The target is the erythrocyte membrane binding protein from Staphylococcaceae, shown here as a sequence that may be a single domain of the whole. Its binding site is mostly helical, with a few loop residues at the edges.

Target sequence: MVQQSTTVAEAQGNEQKANNVDAAMDKLRQSIADNATTKQNQNYTDASPNKKDAYNNAVTTAQGIIDQTTSPTLDPTVINQAAGQVSTTKNALNGNENLEAAKQQATQSLGSLDNLNNAQKQAVTNQINGAHTVDEANQIKQNAQNLNTAMGNLNKR

The binder is a minibinder of 83 residues, and the rounds below begin from this design.

Starting binder sequence: DSSKKKRDKEIKKKLAELLTALLSAINKNPEKFESLKEQLMALAEELEDPEDREDILQMVQQFQKQFEARQAAKAAEKAKKSS

The two are predicted to dock like this:
Amino acid sequence: MVQQSTTVAEAQGNEQKANNVDAAMDKLRQSIADNATTKQNQNYTDASPNKKDAYNNAVTTAQGIIDQTTSPTLDPTVINQAAGQVSTTKNALNGNENLEAAKQQATQSLGSLDNLNNAQKQAVTNQINGAHTVDEANQIKQNAQNLNTAMGNLNKR
Amino acid sequence: DSSKKKRDKEIKKKLAELLTALLSAINKNPEKFESLKEQLMALAEELEDPEDREDILQMVQQFQKQFEARQAAKAAEKAKKSS
Repeated sequence: MVQQSTTVAEAQGNEQKANNVDAAMDKLRQSIADNATTKQNQNYTDASPNKKDAYNNAVTTAQGIIDQTTSPTLDPTVINQAAGQVSTTKNALNGNENLEAAKQQATQSLGSLDNLNNAQKQAVTNQINGAHTVDEANQIKQNAQNLNTAMGNLNKR
Repeated sequence: DSSKKKRDKEIKKKLAELLTALLSAINKNPEKFESLKEQLMALAEELEDPEDREDILQMVQQFQKQFEARQAAKAAEKAKKSS
């Protein structure tokens, strides 16, 4: 067996490995390219703490692979798994669902506010529908409850 | 005295209307919020019972916070569209 014929097969195999690693690294970089935007989005900020933590950990792992200079990751499967974990945990962020649940609960609570007239209930409903965050929806709910108490007190005193 | 009770009841009816208008202005007529707030607070000063005046003041403070949050959210949404 001559070195040159083995060398040609080795060179082609090494080129394929390098291309696979390069492709996996491009995918990994793209998976976190929007991290700053994602963290500013209401779907992230209102997401459950465990889902935020899972996403943040996936991003940290991806960034760690990108930043390695002394012990670089050369296994495309490991690199692709890290990118997949960012995508999976990003898609599991549930801020939108949590906001809709808060709006639904706030709207349902209006039914017990007997001191509010129909115009006041409609105004509160419009505010709930326009809420941008879970905290805003909850504050509107609390303000409606406080208004109901104030209207009751005004009618009694 | 029955005249004071009648006047106070009419003030409370107008206050309920102004509270409704102020609440609606947060979403529909934000440019009118300050004027409605001023009318509401001025009318509340005519109430005889200080507890009634305090109740109105607390509701105005809550609506003010809600108004400010809504305006901040609109400004943030507009900035996102511009980028």

On the target, the helical part of the site runs from A119 to L154 and includes Q120, A123, Q127, E136, I140, N143, N146 and L147, with Q42 further off. Loop residues N41, N117, H132 and R157 complete it. The surface is rich in amides, with small greasy patches and few charges.

The binder meets this site with its first and third helices. On helix 1, K12 hydrogen-bonds through its side chain to the backbone of target L154 and R157, while T20, L23 and N27 lie along A119 to Q127. On helix 3, E51, D52 and D55 form salt bridges with target R157, M59 and F63 cover L147, Q62 and Q66 bond to amides, and R70 pairs with E136. Structures and effects alike are computed, not measured: each reported effect rests on an interface score from a structure prediction model.

Each round changes the working design, meaning the best one so far. The first round makes the mutation A69I on helix 3. Computed binding goes up, and A69I joins the working design. The alanine has no steady contact with the target, whereas the isoleucine packs against target E136. The likely benefit is the larger nonpolar side chain, which can cover the carbon portion of the glutamate. Binder L23 and I26 also gain contacts, with V124 and Q127.

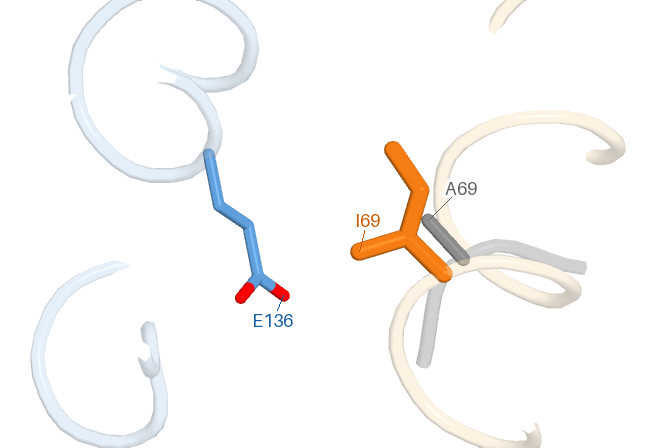
Close-up of A69I, with the old side chain in gray, the new one in orange and target residue E136 in blue. The close-ups each come from a single predicted structure, whose polar contacts are dashed; some don't hold up in repeat predictions, and the text doesn't count them.

The second round tests A73I, one turn further along helix 3. Computed binding stays level, so A73 is kept. Both side chains pack on target H132, and the extra bulk brings no new partner. Elsewhere the changes offset one another: Q62, Q66 and R70 gain hydrogen bonds, while L23, I26 and N27 each lose a contact.

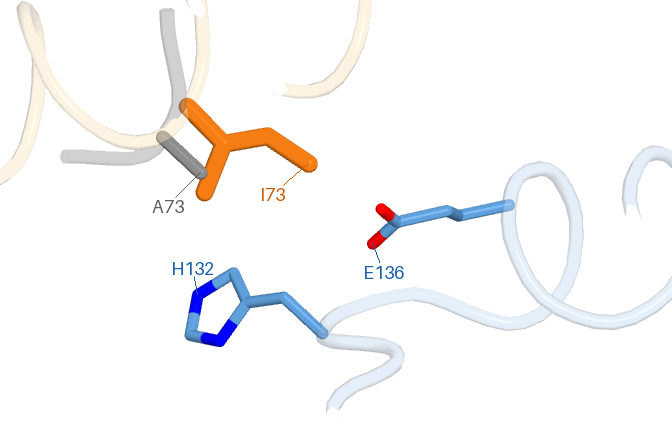
Close-up of A73I beside target residues H132 and E136.

Round three pairs A16T on helix 1 with M59V on helix 3. The variant is neither more nor less likely to bind, by the model, and the working design stands. A16 has only a glancing contact with target Q120 and M151, and T16 packs on M151. M59 covers N146, L147 and A150, but the shorter V59 keeps only L147. A small gain at one site may offset a loss at the other, though the pair cannot show this.

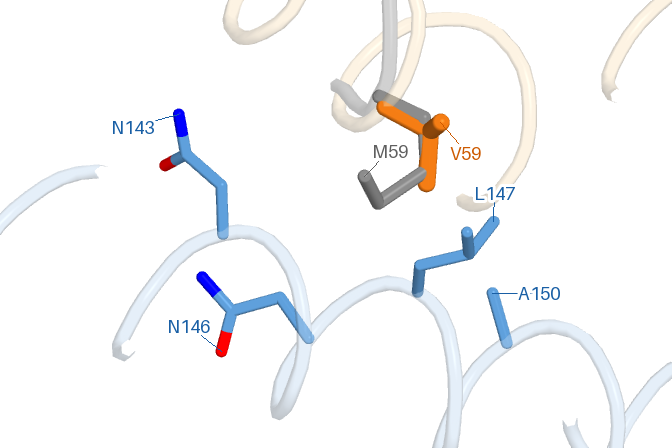
Close-up of M59V with target residues N143, N146, L147 and A150.

In round four, L23A on helix 1 is combined with E51R at the start of helix 3. Predicted affinity is essentially unchanged, and neither mutation is kept. L23 packs on target A123, V124 and Q127, while A23 touches L147 instead. E51 has a salt bridge with target R157; R51 places like charge beside it, yet still packs there. The binder also settles differently on the target, with new contacts to M151, so the effect of either mutation is hard to separate.

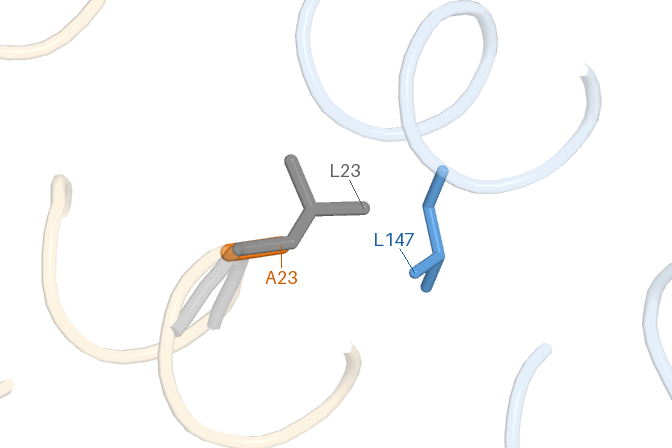
Close-up of L23A near target residue L147, with the old binder laid onto the new pose.

Round five makes K74E, on helix 3. The variant is expected to be a stronger binder, and K74E is carried forward with A69I. The lysine has no steady partner, and the glutamate makes only slight contact with target H132. An acidic side chain probably suits the neighborhood of a histidine better than a basic one. Q66 also gains a hydrogen bond to target N143, so the direct contact may not be the whole explanation.

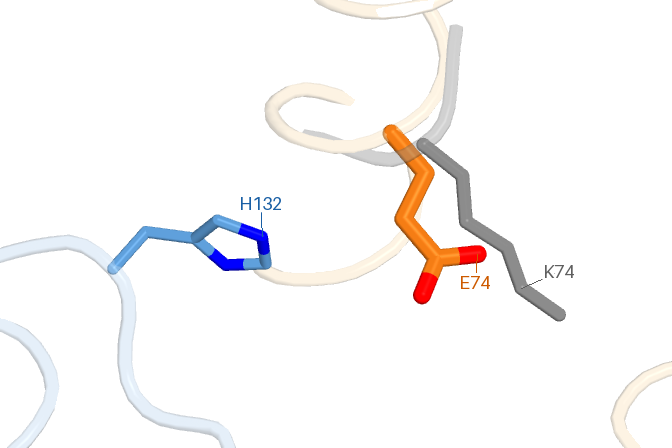
Close-up of K74E near target residue H132.

Round six joins Q66A and E77A, both on helix 3. Computed binding goes down, and both residues revert. Q66 packs on target I140 and hydrogen-bonds to N143; A66 is left with a faint contact to N143. Position 77 has no steady contact before or after. The lost amide is therefore the likelier cause, although the pair does not isolate it. E74 gains a hydrogen bond to H132, which does not make up the difference.

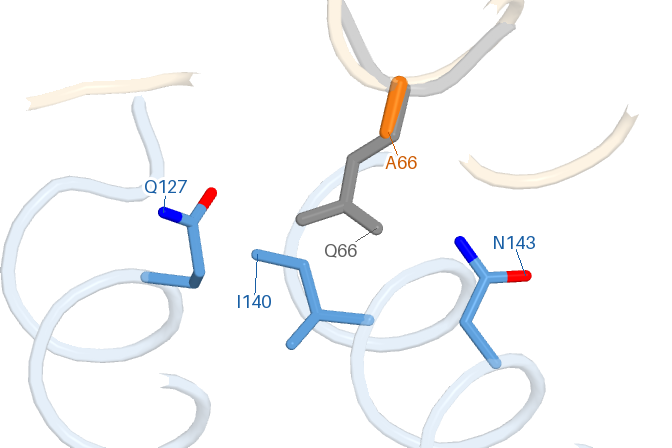
Close-up of Q66A with target residues Q127, I140 and N143.

Round seven puts S24L into helix 1. The variant is far less likely to bind, by the model, and S24 stays. The serine lightly touches target A123 and Q127, while the leucine packs on A123. That added contact comes with losses: L23 leaves V124, I26 leaves Q127, and D55 no longer hydrogen-bonds to N153. The larger side chain is probably too bulky for this part of the interface.

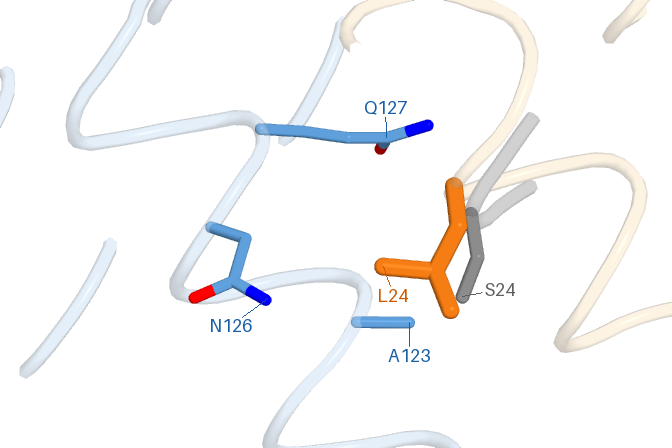
Close-up of S24L with target residues A123, N126 and Q127.

Round eight combines M59L and R70K, both on helix 3. Computed binding does not move appreciably, and the working design is retained. L59 keeps all the contacts of M59, with N146, L147 and A150. K70 keeps the salt bridge to target E136 but exchanges a hydrogen bond to the backbone of Q127 for one to the backbone of G130. Both substitutions preserve the character of the side chain, which may be why so little changes.

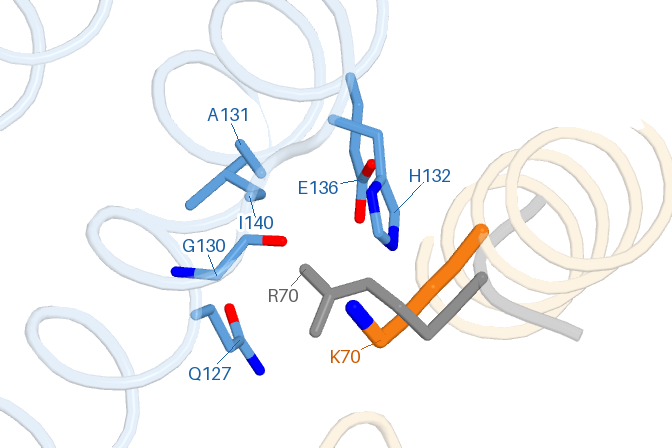
Close-up of R70K among target residues Q127, G130, A131, H132, E136 and I140.

Round nine makes E51Q at the start of helix 3. Predicted binding is about as before, and E51 remains. The mutation removes the negative charge and with it the salt bridge to target R157, although Q51 still packs on that arginine. D52 and D55 also pair with R157, so the loss of one acid is probably cushioned by the others.

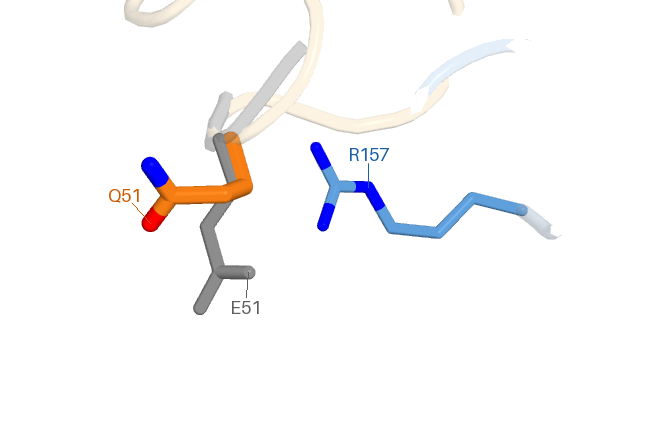
Close-up of E51Q beside target residue R157.

Round ten brings together A16F on helix 1 and D52N on helix 3. The variant is expected to be a much weaker binder, and it is set aside. In the working design A16 only grazes target Q120 and M151, while D52 packs on L154 and pairs with R157. For the variant, the prediction gives no placement reliable enough to read contacts from. They cannot explain the drop, nor can the pair show which mutation is responsible.

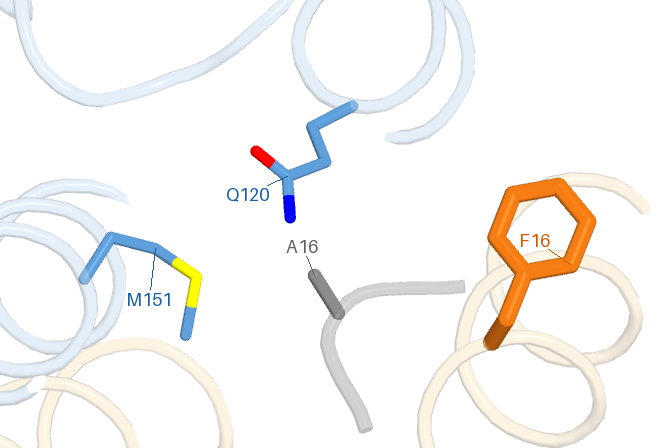
Close-up of A16F near target residues Q120 and M151, with the variant laid onto the earlier design's pose.

Round eleven returns to helix 3 with Q66F. Computed binding falls, and Q66 is kept. F66 packs on target Q127, E136, Q139 and I140, more neighbors than the glutamine touches, but its nonpolar ring cannot replace the hydrogen bond to N143. Among so many polar groups, the lost amide probably costs more than the added surface returns. R70 also loses its bond to the backbone of Q127.

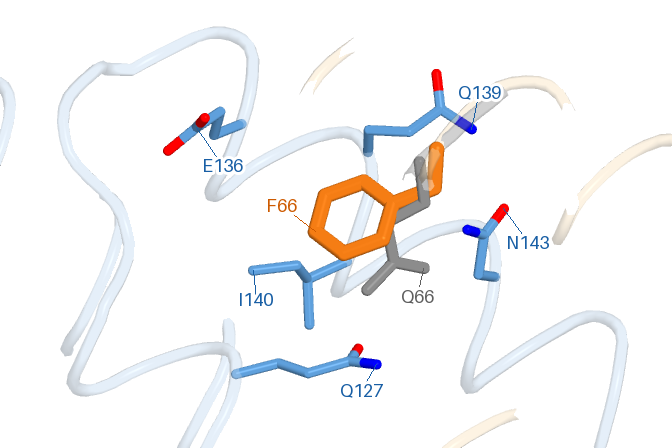
Close-up of Q66F with target residues Q127, E136, Q139, I140 and N143.

Round twelve pairs Q62T with I69N on helix 3. The model expects binding much like that of the working design, which stays as it is. Q62 packs on and hydrogen-bonds to target N146, whereas T62 packs on N143. I69 packs on E136, and N69 has no steady contact. New hydrogen bonds from Q66 to Q127 and from R70 to the backbone of G130 may compensate for these losses.

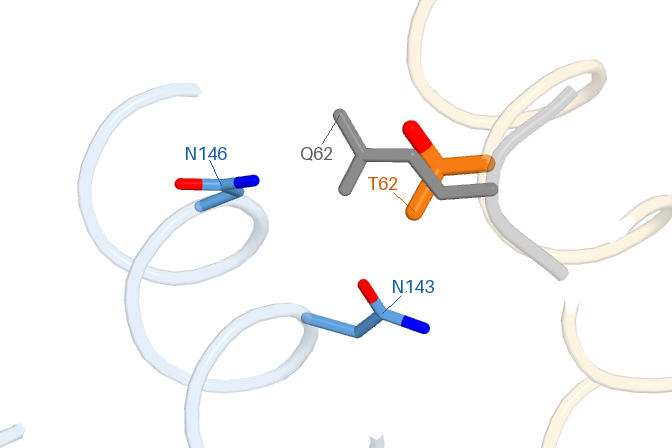
Close-up of Q62T with target residues N143 and N146.

Round thirteen tries Q62E alone. Computed affinity is practically the same, and Q62 stays. The glutamate still packs on target N146 and hydrogen-bonds to it. The two side chains are similar in size and both polar, so an asparagine can plausibly accommodate either.

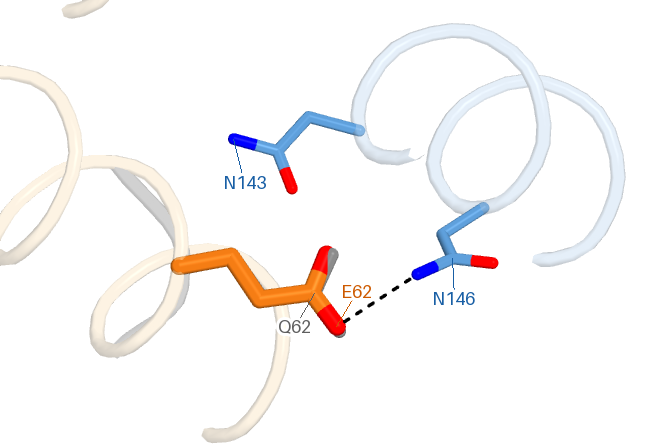
Close-up of Q62E with target residues N143 and N146.

Round fourteen makes Q62V at the same position. The variant is less likely to bind, by the model, and is not adopted. V62 packs on target N143 but gives up the contacts with N146, including the hydrogen bond. A nonpolar side chain leaves the asparagine unsatisfied, a probable reason for the decline. Q66 and E74 gain hydrogen bonds to Q127 and H132, but L23, I26 and D55 lose contacts.

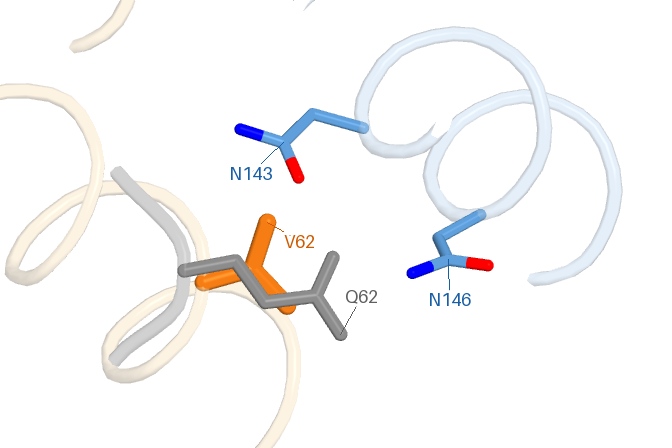
Close-up of Q62V with target residues N143 and N146.

Round fifteen joins R70H and A73G on helix 3. Predicted binding improves, and both mutations enter the working design. R70 has a salt bridge with target E136 and reaches the backbone of Q127; H70 packs on E136 and hydrogen-bonds to it. A73 packs on H132, which G73 scarcely meets. Meanwhile E74 gains a hydrogen bond to H132, and Q66 gains one to Q127. The smaller residue at 73 may leave more room near H132, but the gain belongs to the pair.

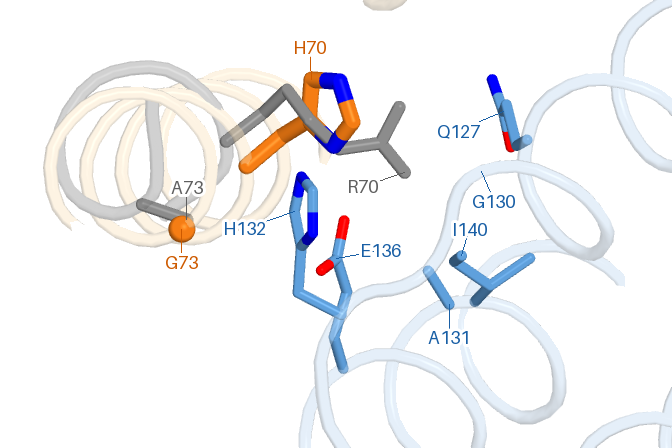
Close-up of R70H and A73G among target residues Q127, G130, A131, H132, E136 and I140.

Round sixteen tests K80P near the end of helix 3. The computed effect is negligible, and K80 remains. The lysine makes only light contact with target N41 and Q42, and the proline makes no steady contact. So little interface is involved that the substitution has little to disturb.

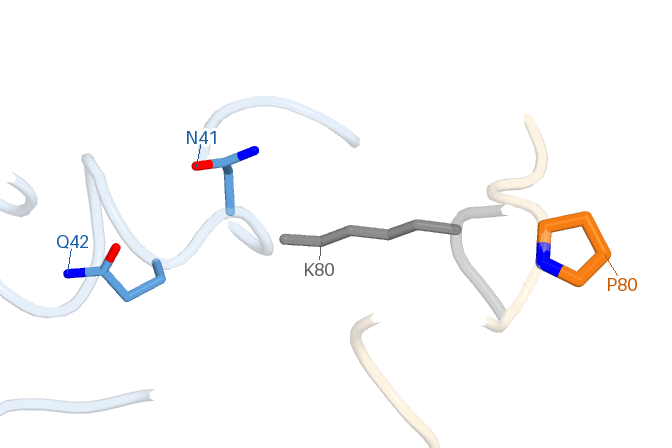
Close-up of K80P near target residues N41 and Q42.

Round seventeen places isoleucine there instead, as K80I. The variant is predicted to bind about equally well, and the lysine is again retained. I80 has no steady contact with the target either. E77 gains a hydrogen bond to H132, but this brings no visible advantage. The position appears to lie at the fringe of the interface.

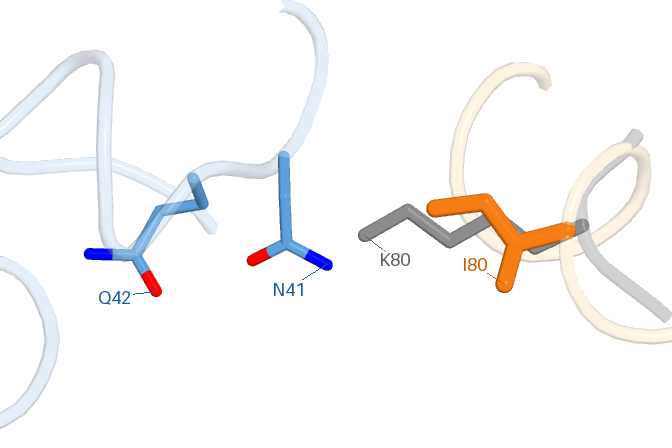
Close-up of K80I near target residues N41 and Q42.

Round eighteen makes D52K, reversing a charge on helix 3. Computed binding holds steady, and D52 is kept. The aspartate packs on target L154 and pairs with R157. K52 still packs on L154, adds N153, and hydrogen-bonds to the backbone of K156. The salt bridges from E51 and D55 to R157 disappear, as does a bond from K12, but L15 and L19 gain contacts with L154 and L147. These gains may balance the lost charge pairing.

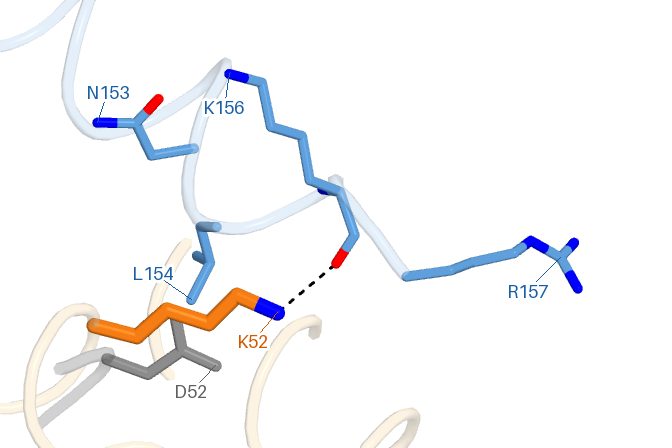
Close-up of D52K with target residues N153, L154, K156 and R157.

Round nineteen combines K9R on helix 1 with M59V on helix 3. The model sees no meaningful difference, and the working design is unchanged. Position 9 has no steady target contact with either residue. V59 again holds L147 while losing N146 and A150. L19 gains packing on L147, which may make up for the smaller side chain.

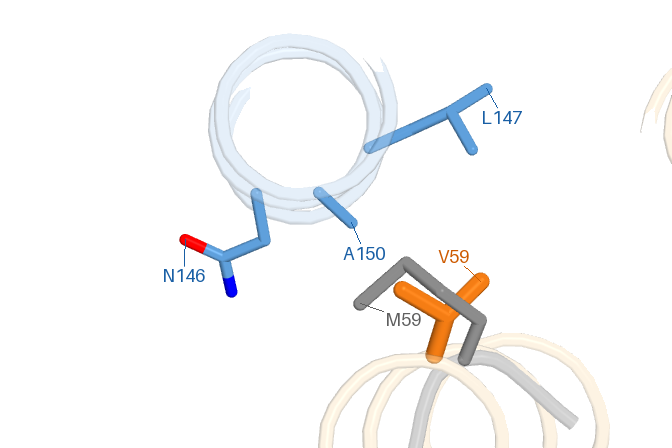
Close-up of M59V with target residues N146, L147 and A150.

The best design overall is therefore the one from round fifteen, carrying A69I, R70H, A73G and K74E. It is expected to be a far stronger binder than the starting design.

Final binder sequence: DSSKKKRDKEIKKKLAELLTALLSAINKNPEKFESLKEQLMALAEELEDPEDREDILQMVQQFQKQFEIHQAGEAAEKAKKSS

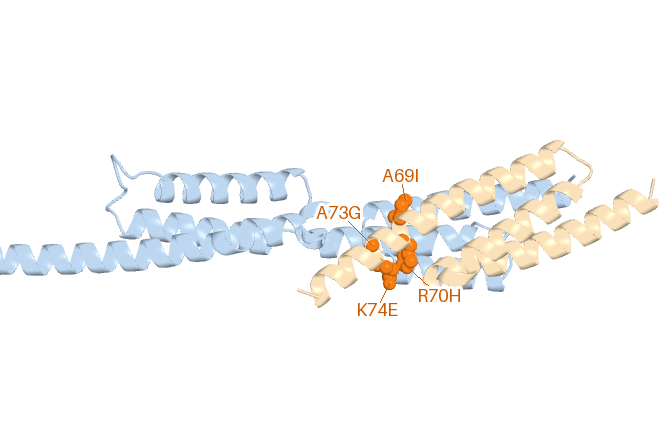
The whole final complex, with the target in pale blue, the binder in pale orange and the mutated side chains as orange spheres.

The predictions favor a binder that answers this target's amides with polar side chains and keeps greasy contacts local. The clearest need is at position 66, where glutamine serves N143 and Q127: phenylalanine alone lowers computed binding, and alanine does so in a pair. Position 62, facing N146, accepts glutamine or glutamate but not valine; threonine is tolerated alongside I69N.

Near E136 and H132, glutamate at 74 is favored over lysine. Isoleucine at 69 helps when introduced, though its loss together with Q62T costs nothing visible. Histidine at 70 and glycine at 73 are favored only as a pair, while isoleucine at 73 adds nothing.

Around L147, position 59 calls for a nonpolar side chain, and methionine, leucine and valine all serve in the pairs tried. Acids at 51, 52 and 55 suit R157, yet single changes at 51 and 52 are tolerated. On helix 1, leucine at 24 is to be avoided, and phenylalanine at 16 is suspect, though it was tried only with D52N. Position 80 matters little. Overall, the predictions favor matching polar partners over simply adding bulk.